# Substitutions in a minibinder against SurE

The target was the bacterial 5'-nucleotidase SurE.

Target sequence: MLILITNDDGIHADGLLSLEKELKKTAEVLVVAPEMEQSASSHSFTLSRPLRIHQRGTNRYVCDGTPTDCVMLAVHGILKHKLPDLLLSGINHGSNMGEDVTYSGTVAAAIEGSILGIPSVALSNSDSENLKAFGAAARFTARFVKHIKKFGLSTDTFLNINFPLLKGNRYGKFSFTSLGKRTYRDIIIEKTDPRGKNYYWIAGKSTWSNIEGSDFLAVSRGYVSISPLQMNFTDFEAIPKMSKIRLKI

Starting binder: EMVFEMKNPEARRLYREMRELLDRGWRAFATPEAKELYKEASKRLFEAMEEDTEEALERFREALERLREAV

The predicted pose of the binder on its target:
Amino acid sequence: MLILITNDDGIHADGLLSLEKELKKTAEVLVVAPEMEQSASSHSFTLSRPLRIHQRGTNRYVCDGTPTDCVMLAVHGILKHKLPDLLLSGINHGSNMGEDVTYSGTVAAAIEGSILGIPSVALSNSDSENLKAFGAAARFTARFVKHIKKFGLSTDTFLNINFPLLKGNRYGKFSFTSLGKRTYRDIIIEKTDPRGKNYYWIAGKSTWSNIEGSDFLAVSRGYVSISPLQMNFTDFEAIPKMSKIRLKI
Amino acid sequence: EMVFEMKNPEARRLYREMRELLDRGWRAFATPEAKELYKEASKRLFEAMEEDTEEALERFREALERLREAV
Repeated sequence: MLILITNDDGIHADGLLSLEKELKKTAEVLVVAPEMEQSASSHSFTLSRPLRIHQRGTNRYVCDGTPTDCVMLAVHGILKHKLPDLLLSGINHGSNMGEDVTYSGTVAAAIEGSILGIPSVALSNSDSENLKAFGAAARFTARFVKHIKKFGLSTDTFLNINFPLLKGNRYGKFSFTSLGKRTYRDIIIEKTDPRGKNYYWIAGKSTWSNIEGSDFLAVSRGYVSISPLQMNFTDFEAIPKMSKIRLKI
Repeated sequence: EMVFEMKNPEARRLYREMRELLDRGWRAFATPEAKELYKEASKRLFEAMEEDTEEALERFREALERLREAV
């Protein structure tokens, strides 16, 4: 079993190192990751400049591209157009839940893997300053990977996993979840500078909606959240309804 | 140690077209057929990047056309 590991935080990130260490115990691991965190970008083409890969150890490579570039270069550059059995993207320092998944390089790598036909999992840790939590998350992932091998993923599904704050020394409880929803409240604060000129500062707060079965609610209750996702922006139920609309153009 | 450079401007243009197909909706890439065509198109892209020949570029263009028709 060959597992490709990448991330958004860079090749030196503790989440990546913990995941690599645990998965190497039971699988062949290839790591291809950015040198350091890359800027989040939805459709960045890096083909206008050279992409460089440096070997940093056996089956361990650093790339000066995005997490998506790392997946493409791993498959076509290193693996010579062969697919790994599984892609793991993470473990990210910080959560990627609800609508945040659309801005995540960690999730973008899993999407690219899924489009290429690789079973793919994005992994994120809410307890991101706790090294023990990364180790526990990596051990949970290693156990979970055995189950993915048994039952498989459907061809249009990838997984988004978020780990809660660690209590004790292991993660055991998990739930299959939907994406949660954020609520934003903007606060406009008027201030006067020392010269008497007014200026405005926008201070916003976001909170998670309490949606039963959601990723946020599961994580807040101490469960590992496992969200099976599709890249499904088309509202297929709306198409036949909207097709009945008569437009005078 | 290894450098991957897209020297051919036409290959860069065709790759942008390939990525734009994702904007039509990723559900179209859910079928095993669409995923195989995407894998094939991306393979031909890398061949065109490594081989600066008209033959490699034509293979990429043909793979992209098959993908476009399937999605």

All structures and binding outcomes were predictions drawn from modelled interfaces, not measurements.

## Mutant 1: p.Arg24Asn/p.Lys35Tyr

With p.Arg24Asn/p.Lys35Tyr, the binder was predicted to bind far less tightly than the starting design, which remained the incumbent, or best so far. The mutant could not be placed reliably on the target. Binder Arg24 had made no steady contact, whereas Lys35, in the second helix, had hydrogen-bonded to target Ser114 and Thr155. Losing that amine was the likelier cause, though the pair could not be separated.

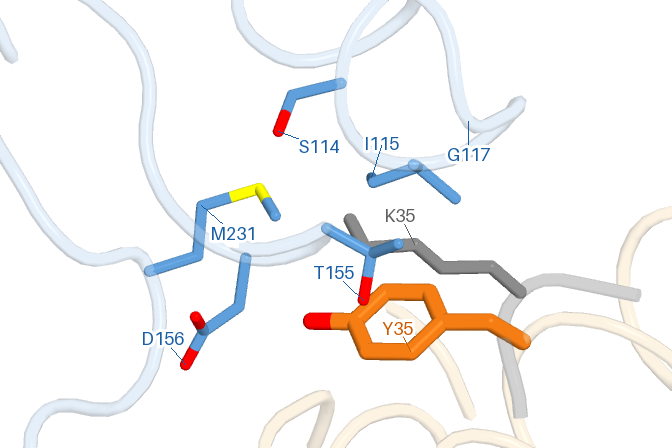
p.Lys35Tyr near target Ser114, Thr155 and Asp156, with the old side chain gray, the new one orange and target residues blue. In every panel, a dashed line is a polar contact in that particular model; only those that persist from model to model count as bonds in the text.

## Mutant 2: p.Phe29Gly/p.Lys39Leu

Put simply, p.Phe29Gly/p.Lys39Leu made the binder stick more tightly in the model, and it became the incumbent. Loop residue Phe29 had rested against target Ile115; glycine only grazed target Asn232. Leu39 kept the lysine's contact with target Leu83, plausibly a better hydrophobic match. Elsewhere, binder Arg19 gained a hydrogen bond to the target His43 backbone, while Trp26 and Lys35 lost some contacts. Neither substitution could take sole credit.

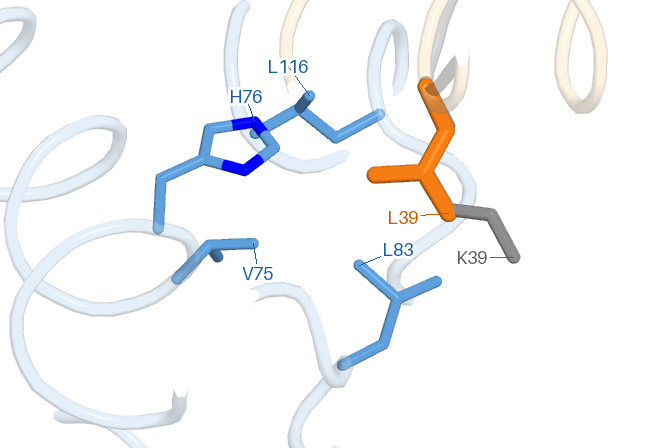
p.Lys39Leu beside target Val75, His76, Leu83 and Leu116.

## Mutant 3: p.Met2Glu/p.Phe4Leu

If the binder took on p.Met2Glu/p.Phe4Leu, its predicted engagement was impaired, so the incumbent stayed. Both positions lay in the binder's strand and kept their backbone hydrogen bonds to target Ile53 and Leu51. However, Glu2 lost methionine's packing against Ile53, and Leu4 lost the ring's contacts with target Leu73 and Gly77. Strand pairing apparently needed nonpolar side chains to support it.

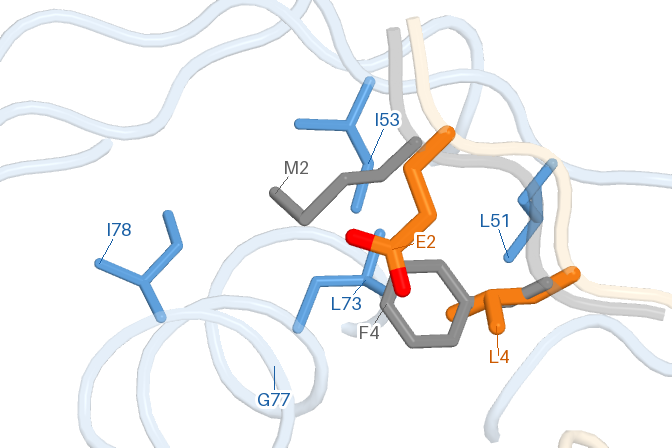
p.Met2Glu and p.Phe4Leu beside target Leu51, Ile53, Leu73 and Gly77.

## Mutant 4: p.Leu22Val/p.Ala28Lys

Predicted binding for p.Leu22Val/p.Ala28Lys was better than the incumbent's, and both substitutions were carried forward. Val22, in the first helix, met target Ile115 as leucine had. Loop residue Ala28 had skimmed target Asn232, Thr234 and Phe236, and lysine skimmed only Phe236. These contacts did not explain the gain.

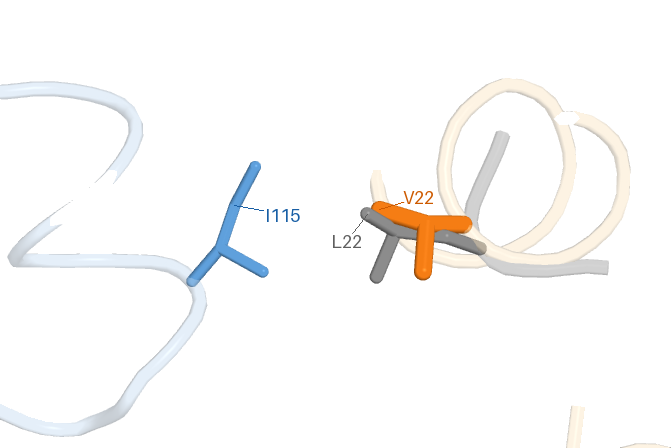
p.Leu22Val next to target Ile115.

## Mutant 5: p.Leu45Glu

With p.Leu45Glu, the binder appeared in the model to bind far less tightly, and the substitution was dropped. Binder Leu45, in the second helix, had no steady target contact; glutamate brushed target Phe45 and Leu47. A carboxylate beside those hydrophobic residues may have been costly to desolvate, or the leucine may have supported the binder's own fold.

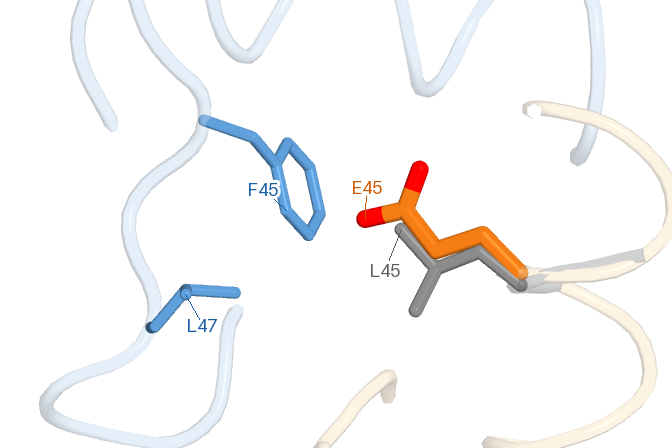
Binder p.Leu45Glu near target Phe45 and Leu47.

## Mutant 6: p.Lys28Glu/p.Ser42Ala

The pair p.Lys28Glu/p.Ser42Ala made the binder stick far less tightly in the prediction and was not kept. Position 28 merely shifted its glancing contact from target Phe236 to Asn232. Ala42, in the second helix, still lay against target His76 but lacked the hydroxyl that had hydrogen-bonded to it. Binder Lys35 also lost contact with target Asp156.

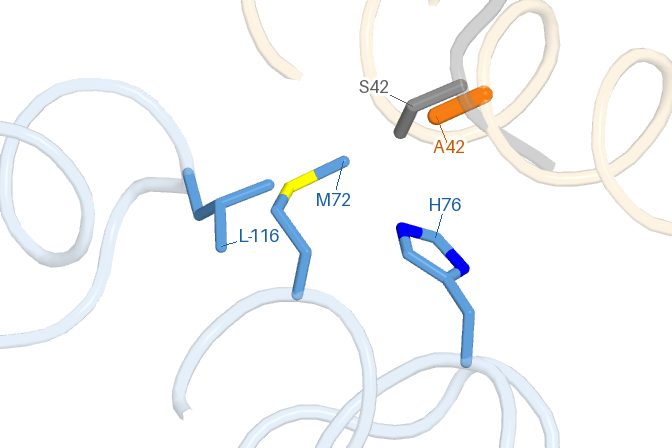
p.Ser42Ala beside target Met72, His76 and Leu116.

## Mutant 7: p.Lys28Glu

When the binder took on p.Lys28Glu alone, its predicted engagement was about preserved, and the incumbent stayed. Glutamate only brushed target Asn232 and Phe236, so charge seemed to matter little at this peripheral position. That pointed to p.Ser42Ala, and presumably its missing hydrogen bond, as the main cause of the previous loss.

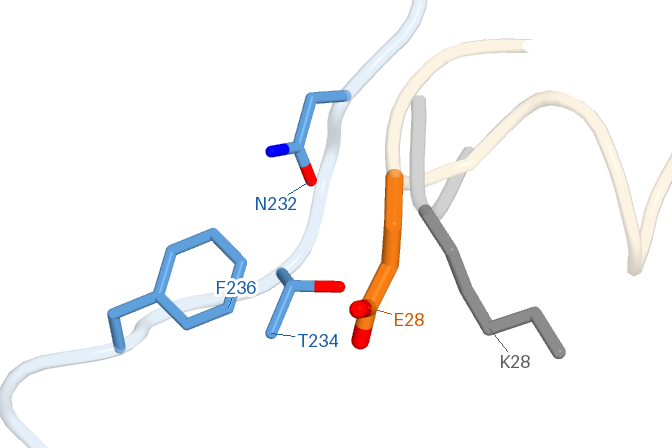
p.Lys28Glu near target Asn232, Thr234 and Phe236.

## Mutant 8: p.Met2Arg

Predicted binding for p.Met2Arg was about equal to the incumbent's, and methionine was retained. Arginine kept the backbone pairing and packing with target Ile53, probably using its aliphatic stem much like methionine. It also touched target Gly77 and hydrogen-bonded to its backbone, but the added contacts brought no evident benefit.

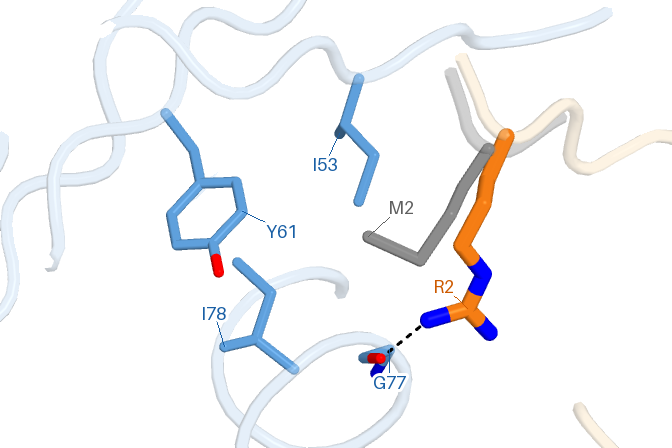
p.Met2Arg beside target Ile53, Tyr61, Gly77 and Ile78.

## Mutant 9: p.Arg27Lys

With p.Arg27Lys, the binder was predicted to bind more tightly, and this became the incumbent. Arg27 had only grazed target Asn232 and Thr234, whereas lysine settled against target Phe236. Binder Arg24 gained a backbone hydrogen bond to Thr234, Lys35 exchanged target Asp156 for Gly117, and Val22 left target Ile115. The slimmer side chain may have let the loop seat better.

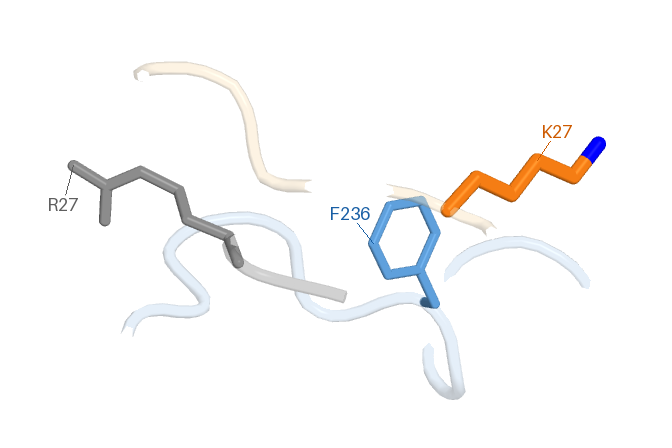
p.Arg27Lys beside target Phe236, with the earlier binder laid onto the mutant's pose.

## Mutant 10: p.Phe46Ile

Put simply, p.Phe46Ile made the binder stick far less tightly in the model, and it was set aside. Binder Phe46, in the second helix, had contacted target Phe45, Met72, Leu73 and His76. Isoleucine no longer reached Met72 or Leu73, and binder Phe4 lost target Ile53 and Gly77. A shorter, branched side chain probably underfilled this site, and a new salt bridge from binder Lys35 to target Asp156 did not compensate.

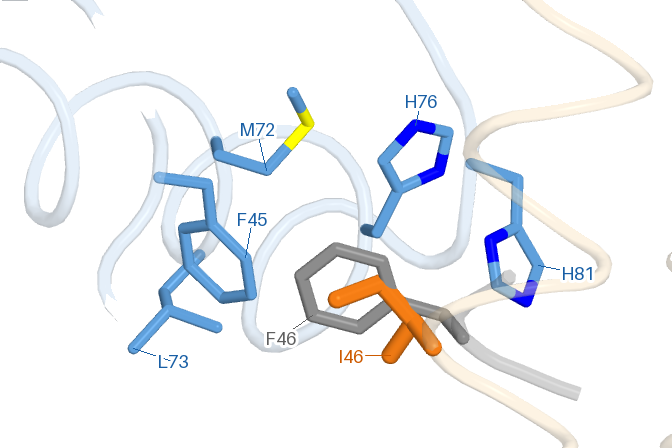
Binder p.Phe46Ile among target Phe45, Met72, Leu73 and His76.

## Mutant 11: p.Met2Val/p.Lys35Tyr

If the binder took on p.Met2Val/p.Lys35Tyr, its predicted engagement was severely impaired, leaving the incumbent in place. Val2 kept the backbone bond to target Ile53. Tyr35 lay against target Ile115, Gly117, Thr155 and Asp156 but lost lysine's hydrogen bonds to Ser114 and Thr155. Binder Lys27 also left target Phe236. As in mutant 1, the lysine's amine seemed hard to replace, although the tyrosine was again not tested alone.

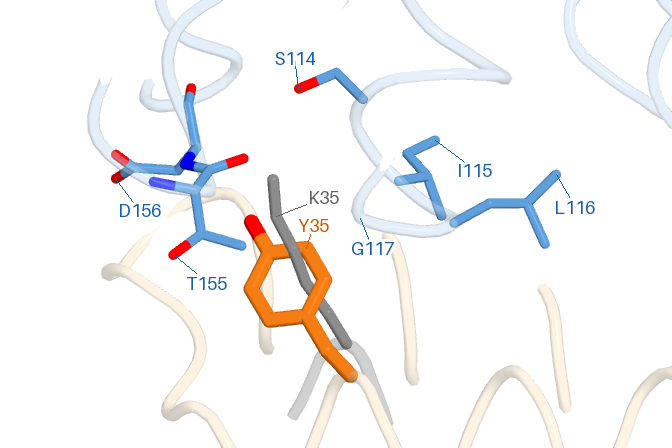
p.Lys35Tyr among target Ser114, Ile115, Gly117, Thr155 and Asp156.

## Mutant 12: p.Lys35Pro/p.Leu45Glu

Predicted binding for p.Lys35Pro/p.Leu45Glu was far worse than the incumbent's, and neither was kept. No dependable binding arrangement emerged. Proline could not supply Lys35's hydrogen bonds to target Ser114 and Thr155, and might have distorted the helix. Since p.Leu45Glu had already been damaging alone, proline's share remained unknown.

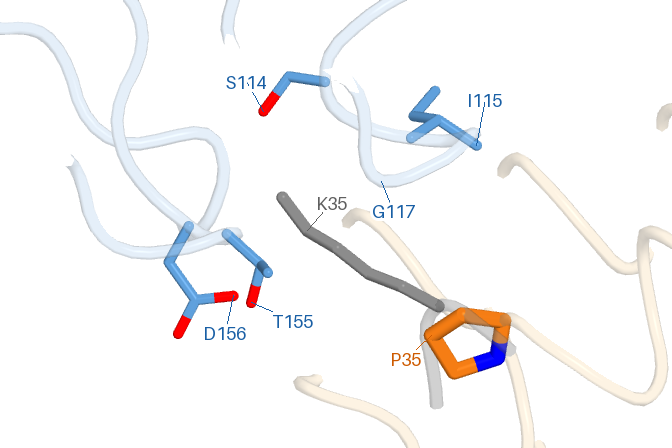
p.Lys35Pro near target Ser114, Gly117, Thr155 and Asp156.

## Mutant 13: p.Ser42Asp

With p.Ser42Asp, the binder was expected to bind far less tightly, so serine stayed. The model could not settle on a position for the mutant. Serine had both touched and hydrogen-bonded to target His76. Aspartate can also bond to histidine, but its size and charge may have fitted poorly near target Met72 and Leu116. Together with the alanine result, this suggested a need for a small, neutral hydrogen-bonding group.

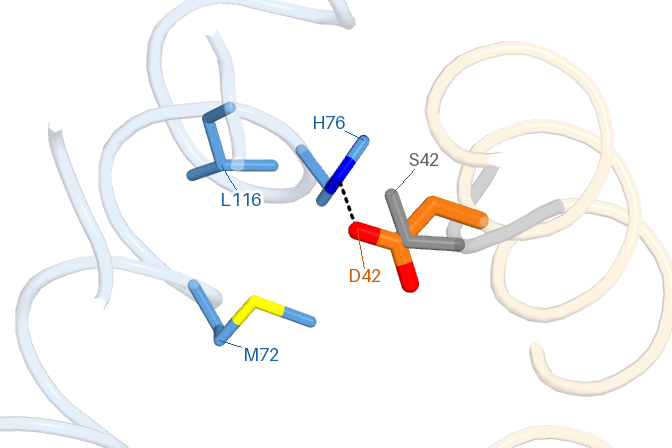
p.Ser42Asp beside target Met72, His76 and Leu116.

## Mutant 14: p.Tyr15Trp/p.Phe46His

The pair p.Tyr15Trp/p.Phe46His made the binder stick far less tightly in the prediction and was discarded. Its placement was too uncertain to assign contacts. Tyr15, in the first helix, had covered target Ser44, Phe45 and Leu47 and hydrogen-bonded to the Phe45 backbone. Tryptophan was bulkier and lacked the hydroxyl, while His46 offered a smaller, polar ring to the site at target Met72 and Leu73. Either could have been responsible.

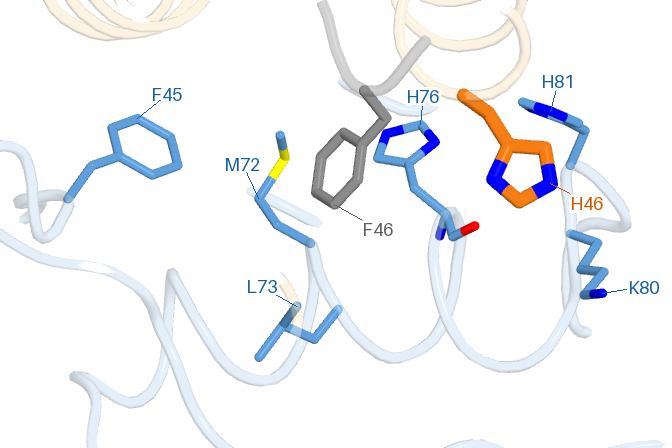
Binder p.Phe46His among target Phe45, Met72, Leu73 and His76.

## Mutant 15: p.Glu1Tyr/p.Lys27Trp

When the binder took on p.Glu1Tyr/p.Lys27Trp, its predicted engagement was impaired, and the incumbent held. The N-terminal tyrosine touched target Arg52 and His54 but gave up glutamate's salt bridge to Arg52. Trp27 left target Phe236 and only skimmed Asn232, while binder Arg24, Trp26 and Ala30 lost contacts. The missing charge pair, a displaced loop or both could have accounted for the decline.

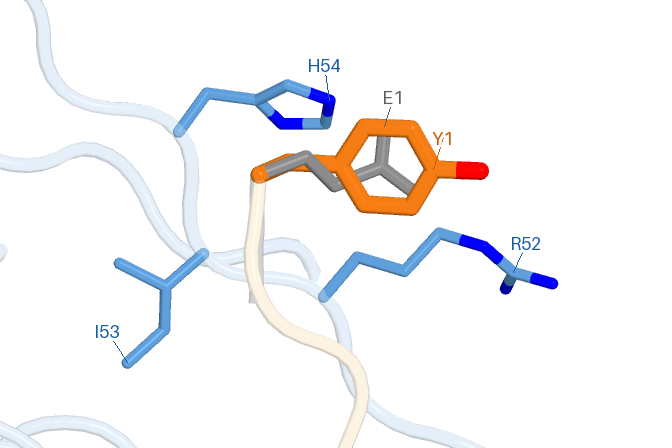
p.Glu1Tyr beside target Arg52, Ile53 and His54.

## Mutant 16: p.Tyr15Phe/p.Ser42His

Predicted binding for p.Tyr15Phe/p.Ser42His was far worse than the incumbent's, so neither was carried forward. Phe15 kept target Phe45 and Leu47 but lost Ser44 and the hydrogen bond to the Phe45 backbone. His42 touched target Met72 and His76 without serine's hydrogen bond, and binder Arg19 lost target His43 and Ser44. Both substitutions removed a hydroxyl, and their costs could not be separated.

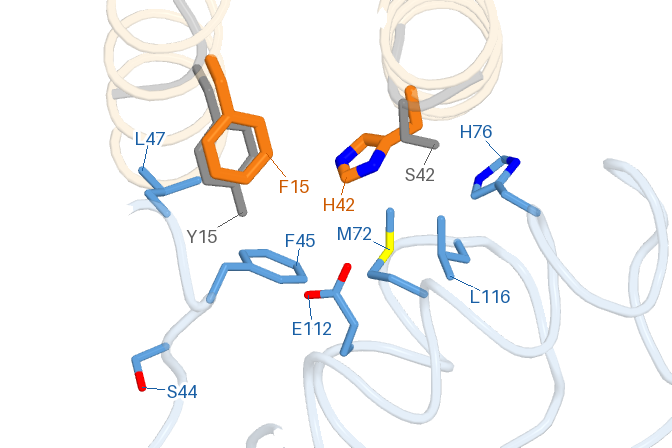
p.Tyr15Phe and p.Ser42His near target Ser44, Phe45, Leu47, Met72 and His76.

## Mutant 17: p.Glu5Gln/p.Lys43Glu

With p.Glu5Gln/p.Lys43Glu, the binder was predicted to bind far less tightly, and the incumbent remained. No trustworthy complex was obtained. Glu5, just past the strand, had rested on target Pro50, and Lys43, in the second helix, on target His81. The charge reversal was the more drastic change, but the earlier contacts did not establish the cause.

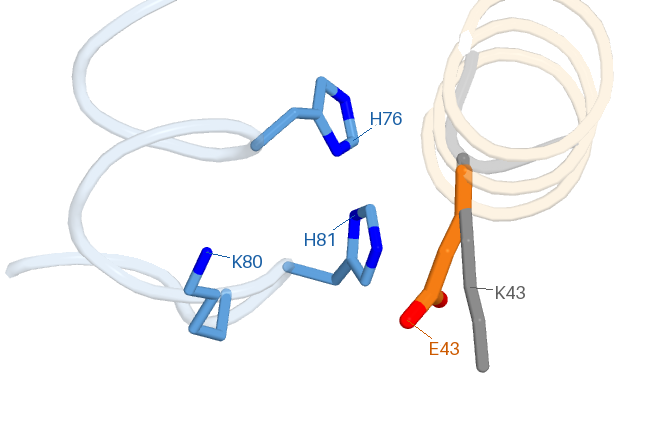
p.Lys43Glu near target His76, Lys80 and His81, with the mutant laid onto the earlier design's pose.

## Mutant 18: p.Met2Tyr/p.Glu5Leu

Put simply, p.Met2Tyr/p.Glu5Leu made the binder stick far less tightly in the model, and it was not adopted. Tyr2 kept the backbone pairing and added contacts with target Ile53 and Gly77, while Leu5 touched target Arg49 as well as Pro50. Binder Phe4, however, lost Ile53 and Gly77, and Tyr15 lost target Ser44. The tyrosine may have crowded out Phe4, though losing Glu5 could also have mattered.

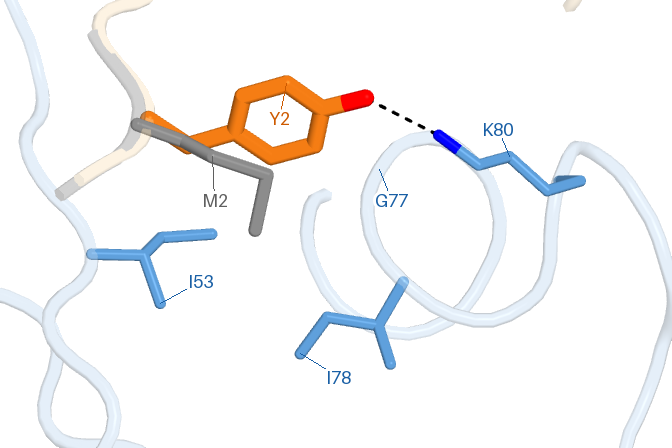
p.Met2Tyr beside target Ile53, Gly77, Ile78 and Lys80.

## The final design

The best design was mutant 9, carrying p.Leu22Val/p.Arg27Lys/p.Ala28Lys/p.Phe29Gly/p.Lys39Leu. Its interface was modelled confidently, and its predicted binding was far better than the starting design's.

Final binder: EMVFEMKNPEARRLYREMRELVDRGWKKGATPEAKELYLEASKRLFEAMEEDTEEALERFREALERLREAV

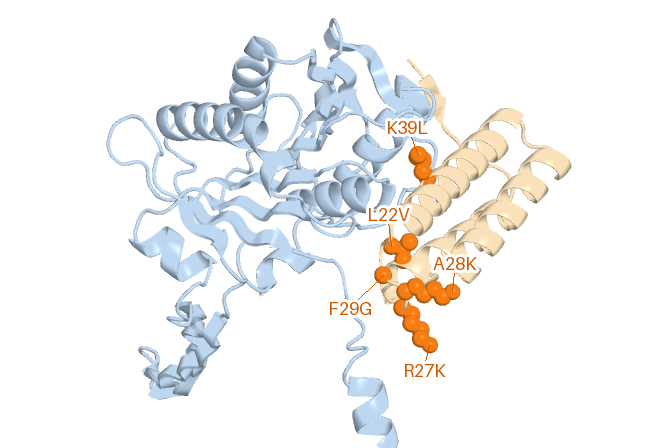
The final complex, with the target pale blue, the binder pale orange and side chains differing from the start as orange spheres.

## What the predictions favored

The predictions favored a binder strand paired with target Leu51 and Ile53, with Phe4 reaching target Leu73 and Gly77. Position 2 accepted methionine or arginine, both long and flexible. Binder Phe46 supplied a large hydrophobic ring against target Met72, Leu73 and His76, and Tyr15 covered the target's Ser44 to Leu47 loop.

The favored polar anchors were a small hydroxyl at binder position 42 for target His76 and, less directly shown, a lysine at 35 for target Ser114 and Thr155. Binder Arg19 and Tyr38 engaged target Glu112 in the final model but were never varied. Lys27 against target Phe236 was the only isolated gain. Val22, Gly29 and Leu39 arrived in improving pairs, and position 28 tolerated either charge.

The predictions disfavored acidic residues at binder positions 42 and 45, a smaller side chain at 46, and mutants that gave up the anchoring hydrogen bonds. Extra contacts from bulky replacements did not help when established ones were lost.